Redesigning a three-helix minibinder against the YfbM family protein from Spartinivicinus

The target is the YfbM family protein from Spartinivicinus, and the sequence shown may be one domain of it.

Target sequence: MTMCLEITTLGRQHIEAVLGYPPLIWRVLAPDEPGYFWYEVSQFTQLMRFPQRNQLVDDTAPAPDFDYVEGEGIREQFGKAWHGLHYLLTHSVWGGKPPMNFIINGGVPVPETDTGYGPVRMFDECQTQTIATAISKVDQVDLFERFDCQEWMALAIYPVEWESWGRDESIVYLRNYLMKLQSFIFNAAEHNLGLVMYVS

Starting binder sequence: SEYIKELLKLVKDFLEEVIKTVSSWADFEKYLKELAKVAFENMKDMDEDEEEKYTSEFFRIIMYYNFKFKKKVDDGDDDDDDDDDDD

Here is the predicted structure of the unmutated complex.
């Protein structure tokens, strides 16, 4: 099983609607099968008795369809790069400071959600513009000078395959997803949209 | 499989103790680094399918406690001062 970052654009009114009625999030993430993430709670998670569960009832209530504006509801996948990009952007394996910590931290969690690797988190359009501004200032040359296969293996940075891939392939992989992430977030900011982030 | 479940339970129990005693991101991250070293050593004894499952659930536990610690730190910033009653 892989752990992949996915991001969807969502406007302020729909973010507010989700916070007012959290089961709407499943129509955003899985519009054709809104119960999908309810079934993905692993038997191991249940054995460990984690308190965050997808127990929200979502499938029988008449929820209004979202009327998306231009650029809203666009979904993109960022592969396994999320953890490495987080480390590069924040200098922290799991923590870091706003606005650069957005891949793993920040935003507002949707109550009682779990897509397999934590809650769904949402950033409004103002937070998105702050993030876009911050990542627009990244110097990629300096950023990738910090990559080190052995260090990243020792820190257990996901997917923990950096020595197997080697430096050059790892940096190409990370750079391609950084550019994809920047382009996605710049576009969302230009449309005054928020972000919905989750790992699955 | 039963061995992997026991290892993951130790990870969870360790992190429960860490979040009770640690109040800063710097200290929390230090414990996460030590936990990662132990986990990586344990993975060496696993076959490919076991390693993939263990890795996935290990990171699930880490992400859960990362969010839980973040909430603790954020709530601590709103610490009430009712304990300032010095009699």
């Amino acid at each position: 099983m892989t752990m992949c970052l996915e991001i969807t654009t969502l406007g302020r009114q729909h973010i507010e609607a989700v916070l007012g009625y959290p089961p709407l999030i499943w129509r955003v993430l899985a519009p054709d099968e809104p119960g999908y993430f309810w079934y993905e709670v692993s038997q191991f998670t249940q054995l460990m008795r984690f308190p965050q569960r997808n127990q929200l009832v979502d499938d029988t209530a008449p929820a209004p369809d979202f009327d998306y504006v231009e650029g809203e509801g666009i979904r993109e996948q960022f592969g396994k790069a999320w953890h490495g990009l987080h480390y590069l952007l924040t200098h922290s394996v799991w923590g870091g400071k706003p606005p650069m910590n957005f891949i793993i931290n920040g935003g507002v969690p949707v109550p009682e959600t779990d897509t397999g690797y934590g809650p769904v988190r949402m950033f409004d359009e103002c937070q998105t513009q702050t993030i876009a501004t911050a990542i627009s200032k990244v110097d990629q040359v300096d950023l990738f000078e910090r990559f080190d296969c052995q260090e990243w293996m020792a820190l257990a940075i996901y997917p923990v395959e950096w020595e197997s891939w080697g430096r050059d392939e790892s940096i190409v992989y990370l750079r391609n997803y950084l550019m994809k992430l920047q382009s996605f977030i710049f576009n969302a900011a230009e449309h005054n949209l928020g972000l919905v982030m989750y790992v699955s | 499989s039963e061995y992997i479940k026991e290892l993951l339970k130790l990870v969870k129990d360790f992190l429960e103790e860490v979040i009770k005693t640690v109040s800063s991101w710097a200290d929390f991250e230090k414990y996460l680094k030590e936990l990662a070293k132990v986990a990586f050593e344990n993975m060496k004894d696993m076959d490919e399918d076991e390693e993939e499952k263990y890795t996935s659930e290990f990171f699930r536990i880490i992400m859960y406690y990362n969010f839980k610690f973040k909430k603790k730190v954020d709530d601590g910033d709103d610490d009430d001062d009712d304990d300032d009653d010095d009699d």

Structures and changes in binding alike are computed here, not measured.

The first design makes two changes on the binder's helix 3, E57K + F67K. In the starting design, which is the first current lead, E57 packs against the target's F44 and F67 against the target's P119. In comparison to the current lead, the binder carrying E57K + F67K shows a predicted loss of affinity for the target. Neither lysine is placed with confidence in the model. A likely reason is that a charged lysine is a poor substitute for an aromatic ring against proline, though the pair was not separated. The starting design remains the lead.

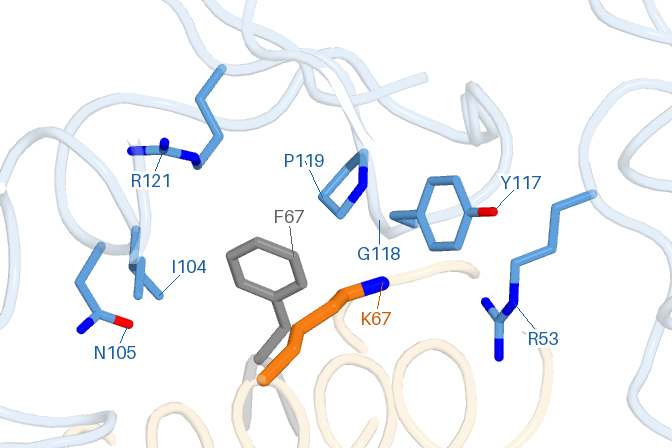
Close-up of F67K, with the old side chain in gray, the new one in orange and target residues R53, I104, N105, Y117, G118, P119 and R121 in blue. Throughout, dashed lines are the polar contacts of just the one model drawn; a bond that most other predictions lack is treated as absent in the text.

The next design changes two neighbors on helix 3, F59A + R60H. F59 packs on the target's M3, W94, Y158 and V160, while R60 packs on G116 and Y117 and hydrogen-bonds to the backbone of G116. Introduce F59A + R60H and what you get is a predicted decline in binding. The model does not settle on contacts for either new residue. Alanine is far smaller than phenylalanine, so lost packing probably contributes, but R60H may matter too. The lead is unchanged.

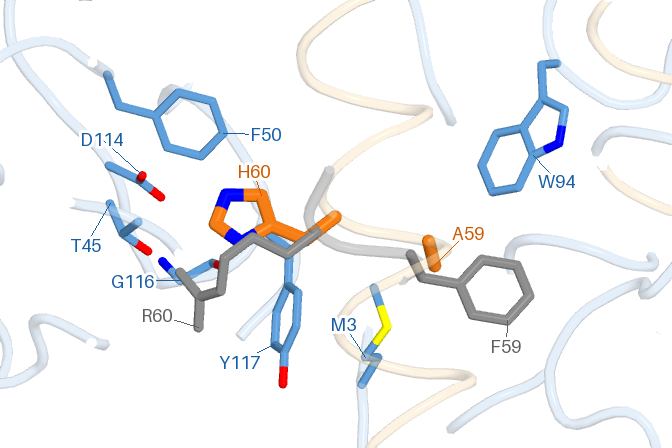
Close-up of F59A and R60H, with target residues M3, T45, F50, W94, D114, G116 and Y117.

Three changes on helix 3 follow: R60S + I62V + M63Q. R60 has the G116 and Y117 contacts just described, I62 packs on the target's W94, and M63 packs on W82, W94, Y117 and V199. The R60S + I62V + M63Q mutant should, by prediction, bind the target far less avidly than the current lead. None of the three new side chains has a reliable position. Serine lacks arginine's length and charge, which may account for part of this large loss; the rest cannot be divided among the changes. The lead stays in place.

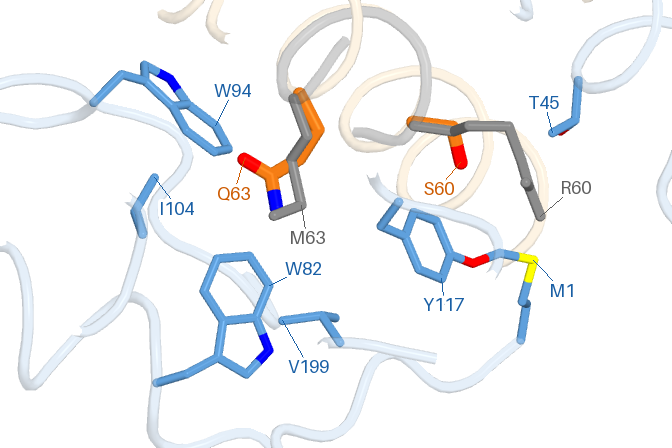
Close-up of R60S and M63Q, with target residues M1, T45, W82, W94, I104, Y117 and V199.

The next design joins K12H on helix 1 to N66E and F67I on helix 3. K12 packs on the target's M48 and F50, N66 packs on W94 and hydrogen-bonds to N105, and F67 packs on P119. Outcome for K12H + N66E + F67I: binder likely looser than the current lead. The new contacts are again uncertain. Isoleucine is nonpolar but has no aromatic ring, so the loss of F67's ring is one possible cause among three. The lead does not change.

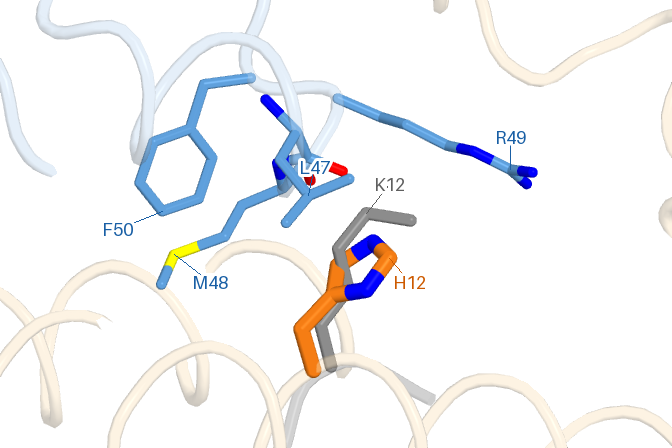
Close-up of K12H, with target residues L47, M48, R49 and F50.

Now helix 3 takes T55V + I61F + M63L. T55 has no steady contact with the target, I61 packs on the target's F50, and M63 sits against W82, W94, Y117 and V199. In comparison to the current lead, the binder carrying T55V + I61F + M63L shows no predicted change in affinity for the target. V55 now packs on Y158, F61 on L47 and M48, and L63 on M3, W82 and W94. Elsewhere, K5 loses its packing on L47 and S56 its hydrogen bond to Y117. The new nonpolar contacts may simply offset those losses. The lead is kept.

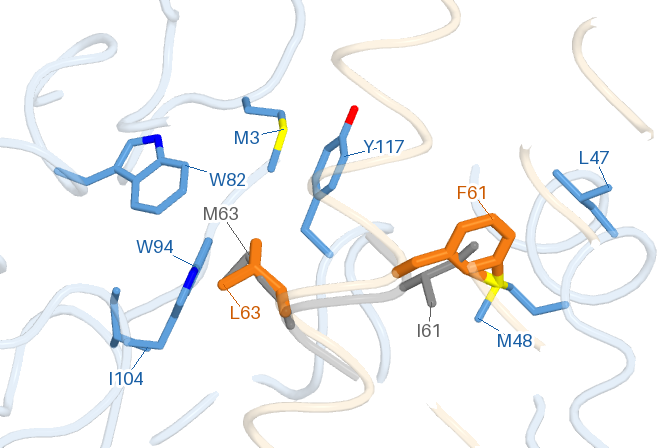
Close-up of I61F and M63L, with target residues M3, L47, M48, W82, W94, I104 and Y117.

Helix 3 is changed again with E57V + M63T. E57 touches the target's F44, and M63 has the same four partners as before. Introduce E57V + M63T and what you get is no predicted shift in binding. V57 packs on F44 and L47, whereas T63 keeps only Y117. Nonpolar valine may compensate for what the smaller threonine gives up. The lead carries on as it was.

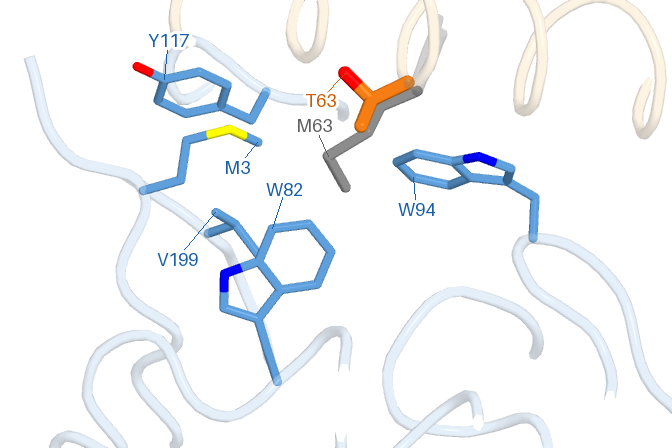
Close-up of M63T, with target residues M3, W82, W94, Y117 and V199.

The next design pairs K5M on helix 1 with W25R on helix 2. K5 packs on the target's L47, and W25 packs on G95. The K5M + W25R mutant should, by prediction, bind the target more avidly than the current lead. M5 still packs on L47, while R25 hydrogen-bonds to the backbone of W94. A nonpolar methionine suits leucine better than a charged lysine does, and the new hydrogen bond may also help; their shares are unknown. Both changes are carried forward in a new lead.

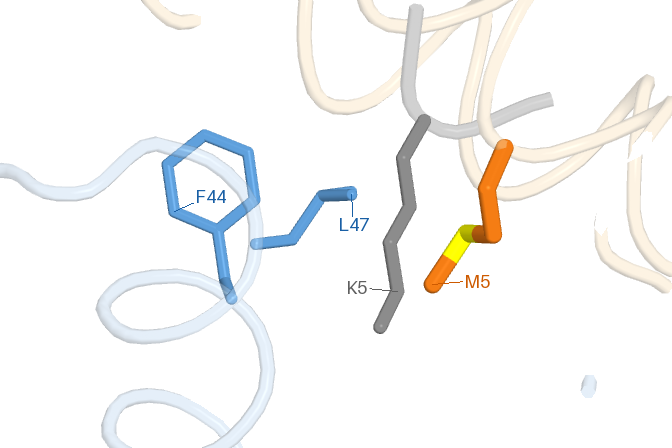
Close-up of K5M, with target residues F44 and L47.

On this lead, E29Q on helix 2 is combined with E52Q on helix 3. E29 hydrogen-bonds to the target's S92 and to the backbone of G95, and E52 hydrogen-bonds to the backbone of M1. Outcome for E29Q + E52Q: binder likely looser than the current lead. Q29 hydrogen-bonds to the backbone of W94 and packs on W94 and G95, but its bond to S92 is gone, and Q52 makes only slight contact with M1. Both changes remove a negative charge, which may be what costs binding. The lead holds.

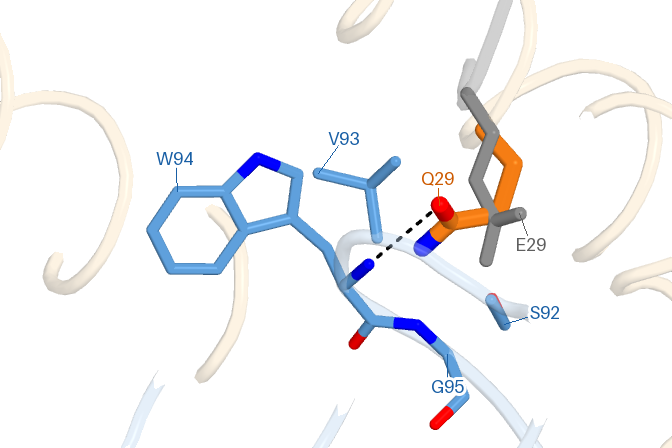
Close-up of E29Q, with target residues S92, V93, W94 and G95.

Next come E29K + F40Y on helix 2 and R60E on helix 3. E29 has the contacts just given, F40 packs on the target's M153, and R60 packs on F44, G116 and Y117 while hydrogen-bonding to the backbone of G116. In comparison to the current lead, the binder carrying E29K + F40Y + R60E shows a large predicted loss of affinity for the target. No new contact can be assigned with confidence. Two of the changes reverse a charge at the interface, a plausible source of the loss. The lead is retained.

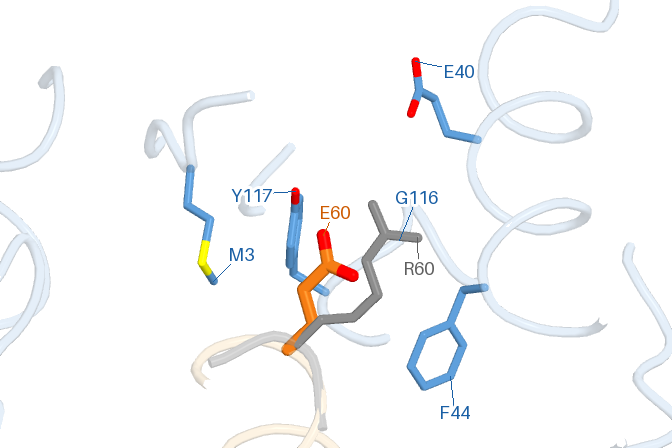
Close-up of R60E laid onto the earlier design's pose, with target residues M3, E40, F44, G116 and Y117.

The same two glutamates are then changed differently, as E29R + E52D. In the lead, E29 bonds to S92 and the backbone of G95, and E52 to the backbone of M1. Introduce E29R + E52D and what you get is a predicted decline in binding. R29 only packs on G95, while D52 keeps the hydrogen bond to the backbone of M1. That points toward the charge reversal at position 29, without proving it. The lead stands.

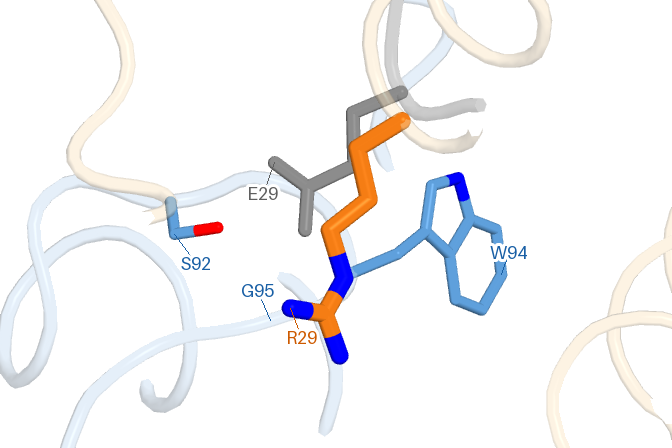
Close-up of E29R, with target residues S92, W94 and G95.

The following design is M43L on helix 2 with R60V on helix 3. M43 has no steady target contact, and R60 has its contacts with F44, G116 and Y117. The M43L + R60V mutant should, by prediction, bind the target less avidly than the current lead. Neither replacement is confidently placed. Valine is short and uncharged, so it cannot form arginine's side-chain hydrogen bond to G116, a likely contributor. The lead remains.

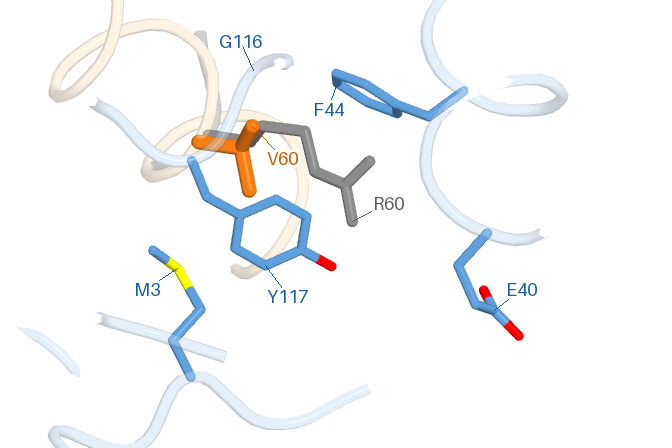
Close-up of R60V, with target residues M3, E40, F44, G116 and Y117.

One change on each helix comes next: E16I, A36F and Y64F. E16 has no steady contact, A36 lies lightly against the target's A154, L155 and A156, and Y64 packs on F50. Outcome for E16I + A36F + Y64F: binder likely much looser than the current lead. The model gives no dependable contacts for the new residues. Phenylalanine is much bulkier than alanine and may not fit at position 36, though the other changes could share the blame. The lead is not replaced.

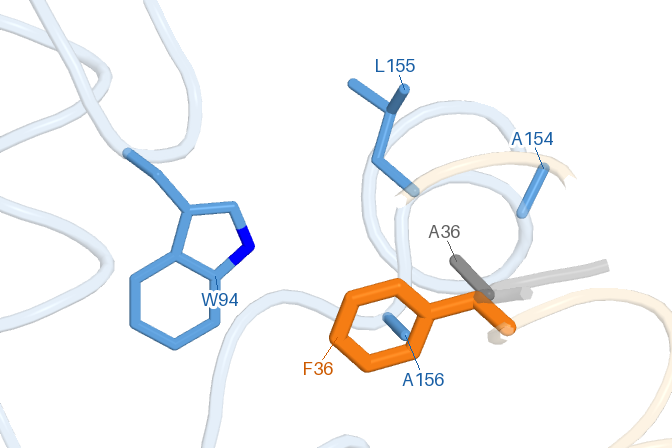
Close-up of A36F, with target residues W94, A154, L155 and A156.

F40Y now returns on helix 2, this time with E51K on helix 3. F40 packs on the target's M153, and E51 has no steady contact. In comparison to the current lead, the binder carrying F40Y + E51K shows a predicted gain in affinity for the target. Y40 packs on M153 and A154; K51 still touches nothing steadily. Tyrosine keeps the aromatic ring, which may preserve the packing, but the contacts do not reveal what K51 contributes. Both changes pass into the new lead.

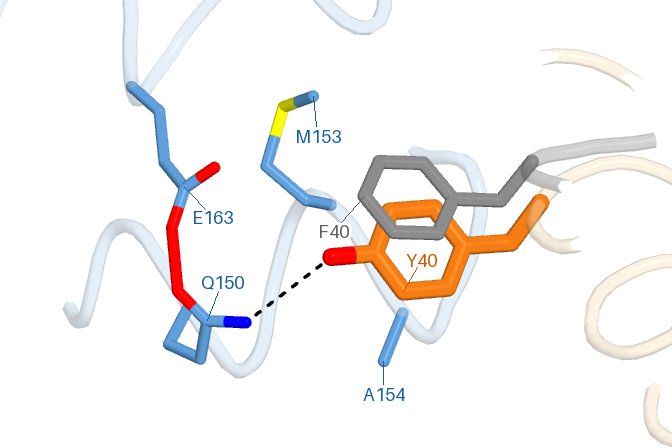
Close-up of F40Y, with target residues Q150, M153, A154 and E163.

This lead receives A36S on helix 2 with E57R + K70R on helix 3. A36 packs on the target's L155, E57 makes only faint contact with M1, F44, L47 and M48, and K70 packs on N105. Introduce A36S + E57R + K70R and what you get is a large predicted improvement in binding. S36 hydrogen-bonds to W94, and R57 packs on F44. R70 hydrogen-bonds to N105 and to the backbone of G106 and G107, and packs on G106. Arginine can form several hydrogen bonds at once, so R70 is a strong candidate for much of the gain, but the three were not tested apart. All three are carried forward in the new lead.

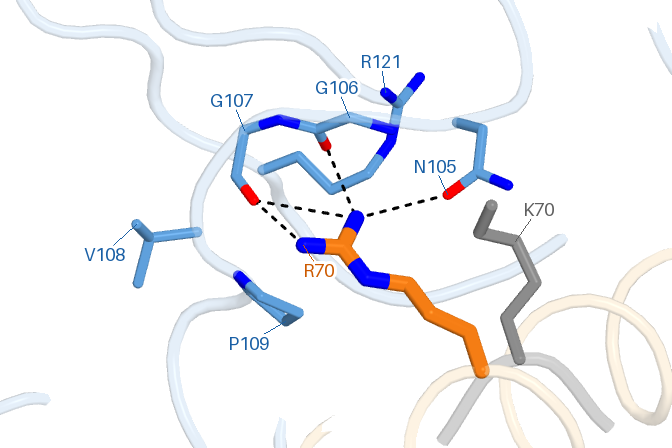
Close-up of K70R, with target residues N105, G106, G107, V108, P109 and R121.

The next design has K12R on helix 1 and D87Y in the terminal loop. K12 packs on the target's M48, and D87 has no steady contact. The K12R + D87Y mutant should, by prediction, bind the target just as the current lead does. R12 keeps M48 and adds a hydrogen bond to the backbone of L47, while Y87 packs on P98. The contacts do not explain why these additions bring no gain. The lead is unchanged.

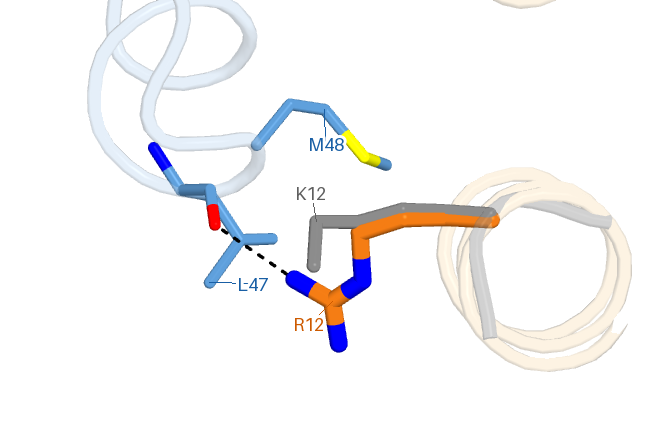
Close-up of K12R, with target residues L47 and M48.

The best design overall is therefore the one carrying K5M + W25R + F40Y + E51K + A36S + E57R + K70R, predicted to bind far better than the starting design.

Final binder sequence: SEYIMELLKLVKDFLEEVIKTVSSRADFEKYLKELSKVAYENMKDMDEDEKEKYTSRFFRIIMYYNFKFRKKVDDGDDDDDDDDDDD

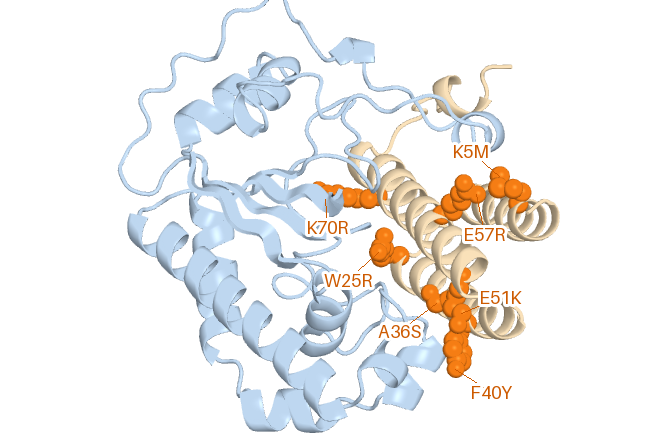
The whole final complex, with the target in pale blue, the binder in pale orange and the side chains that differ from the start as orange spheres.

What this target wants, as far as the predictions go, is a binder whose helix 3 carries much of the interface. They favor a large aromatic residue at 59, against W94 and its neighbors, and another at 67, beside P119. They favor arginine at 60, near G116 and Y117: histidine, serine, glutamate and valine there all came with losses, though always alongside other changes. Arginine at 70 suits the polar stretch from N105 to G107. Position 63 is more forgiving, since leucine and threonine appeared in designs that held level. Position 57 accepted valine and arginine, so its original negative charge seems unnecessary.

On helix 1, the predictions favor a nonpolar residue at 5, facing L47. On helix 2, they favor arginine at 25, an aromatic residue at 40 and a small one at 36. Glutamate is the safer choice at 29: glutamine, lysine and arginine all accompanied losses, even though the final model shows E29 packing on W94 and G95 rather than hydrogen-bonding. The things to avoid are shrinking F59, replacing R60, removing the ring at 67 and forcing bulk into position 36. Because changes were always made in groups, each of these is a well-supported suspicion, not an isolated effect.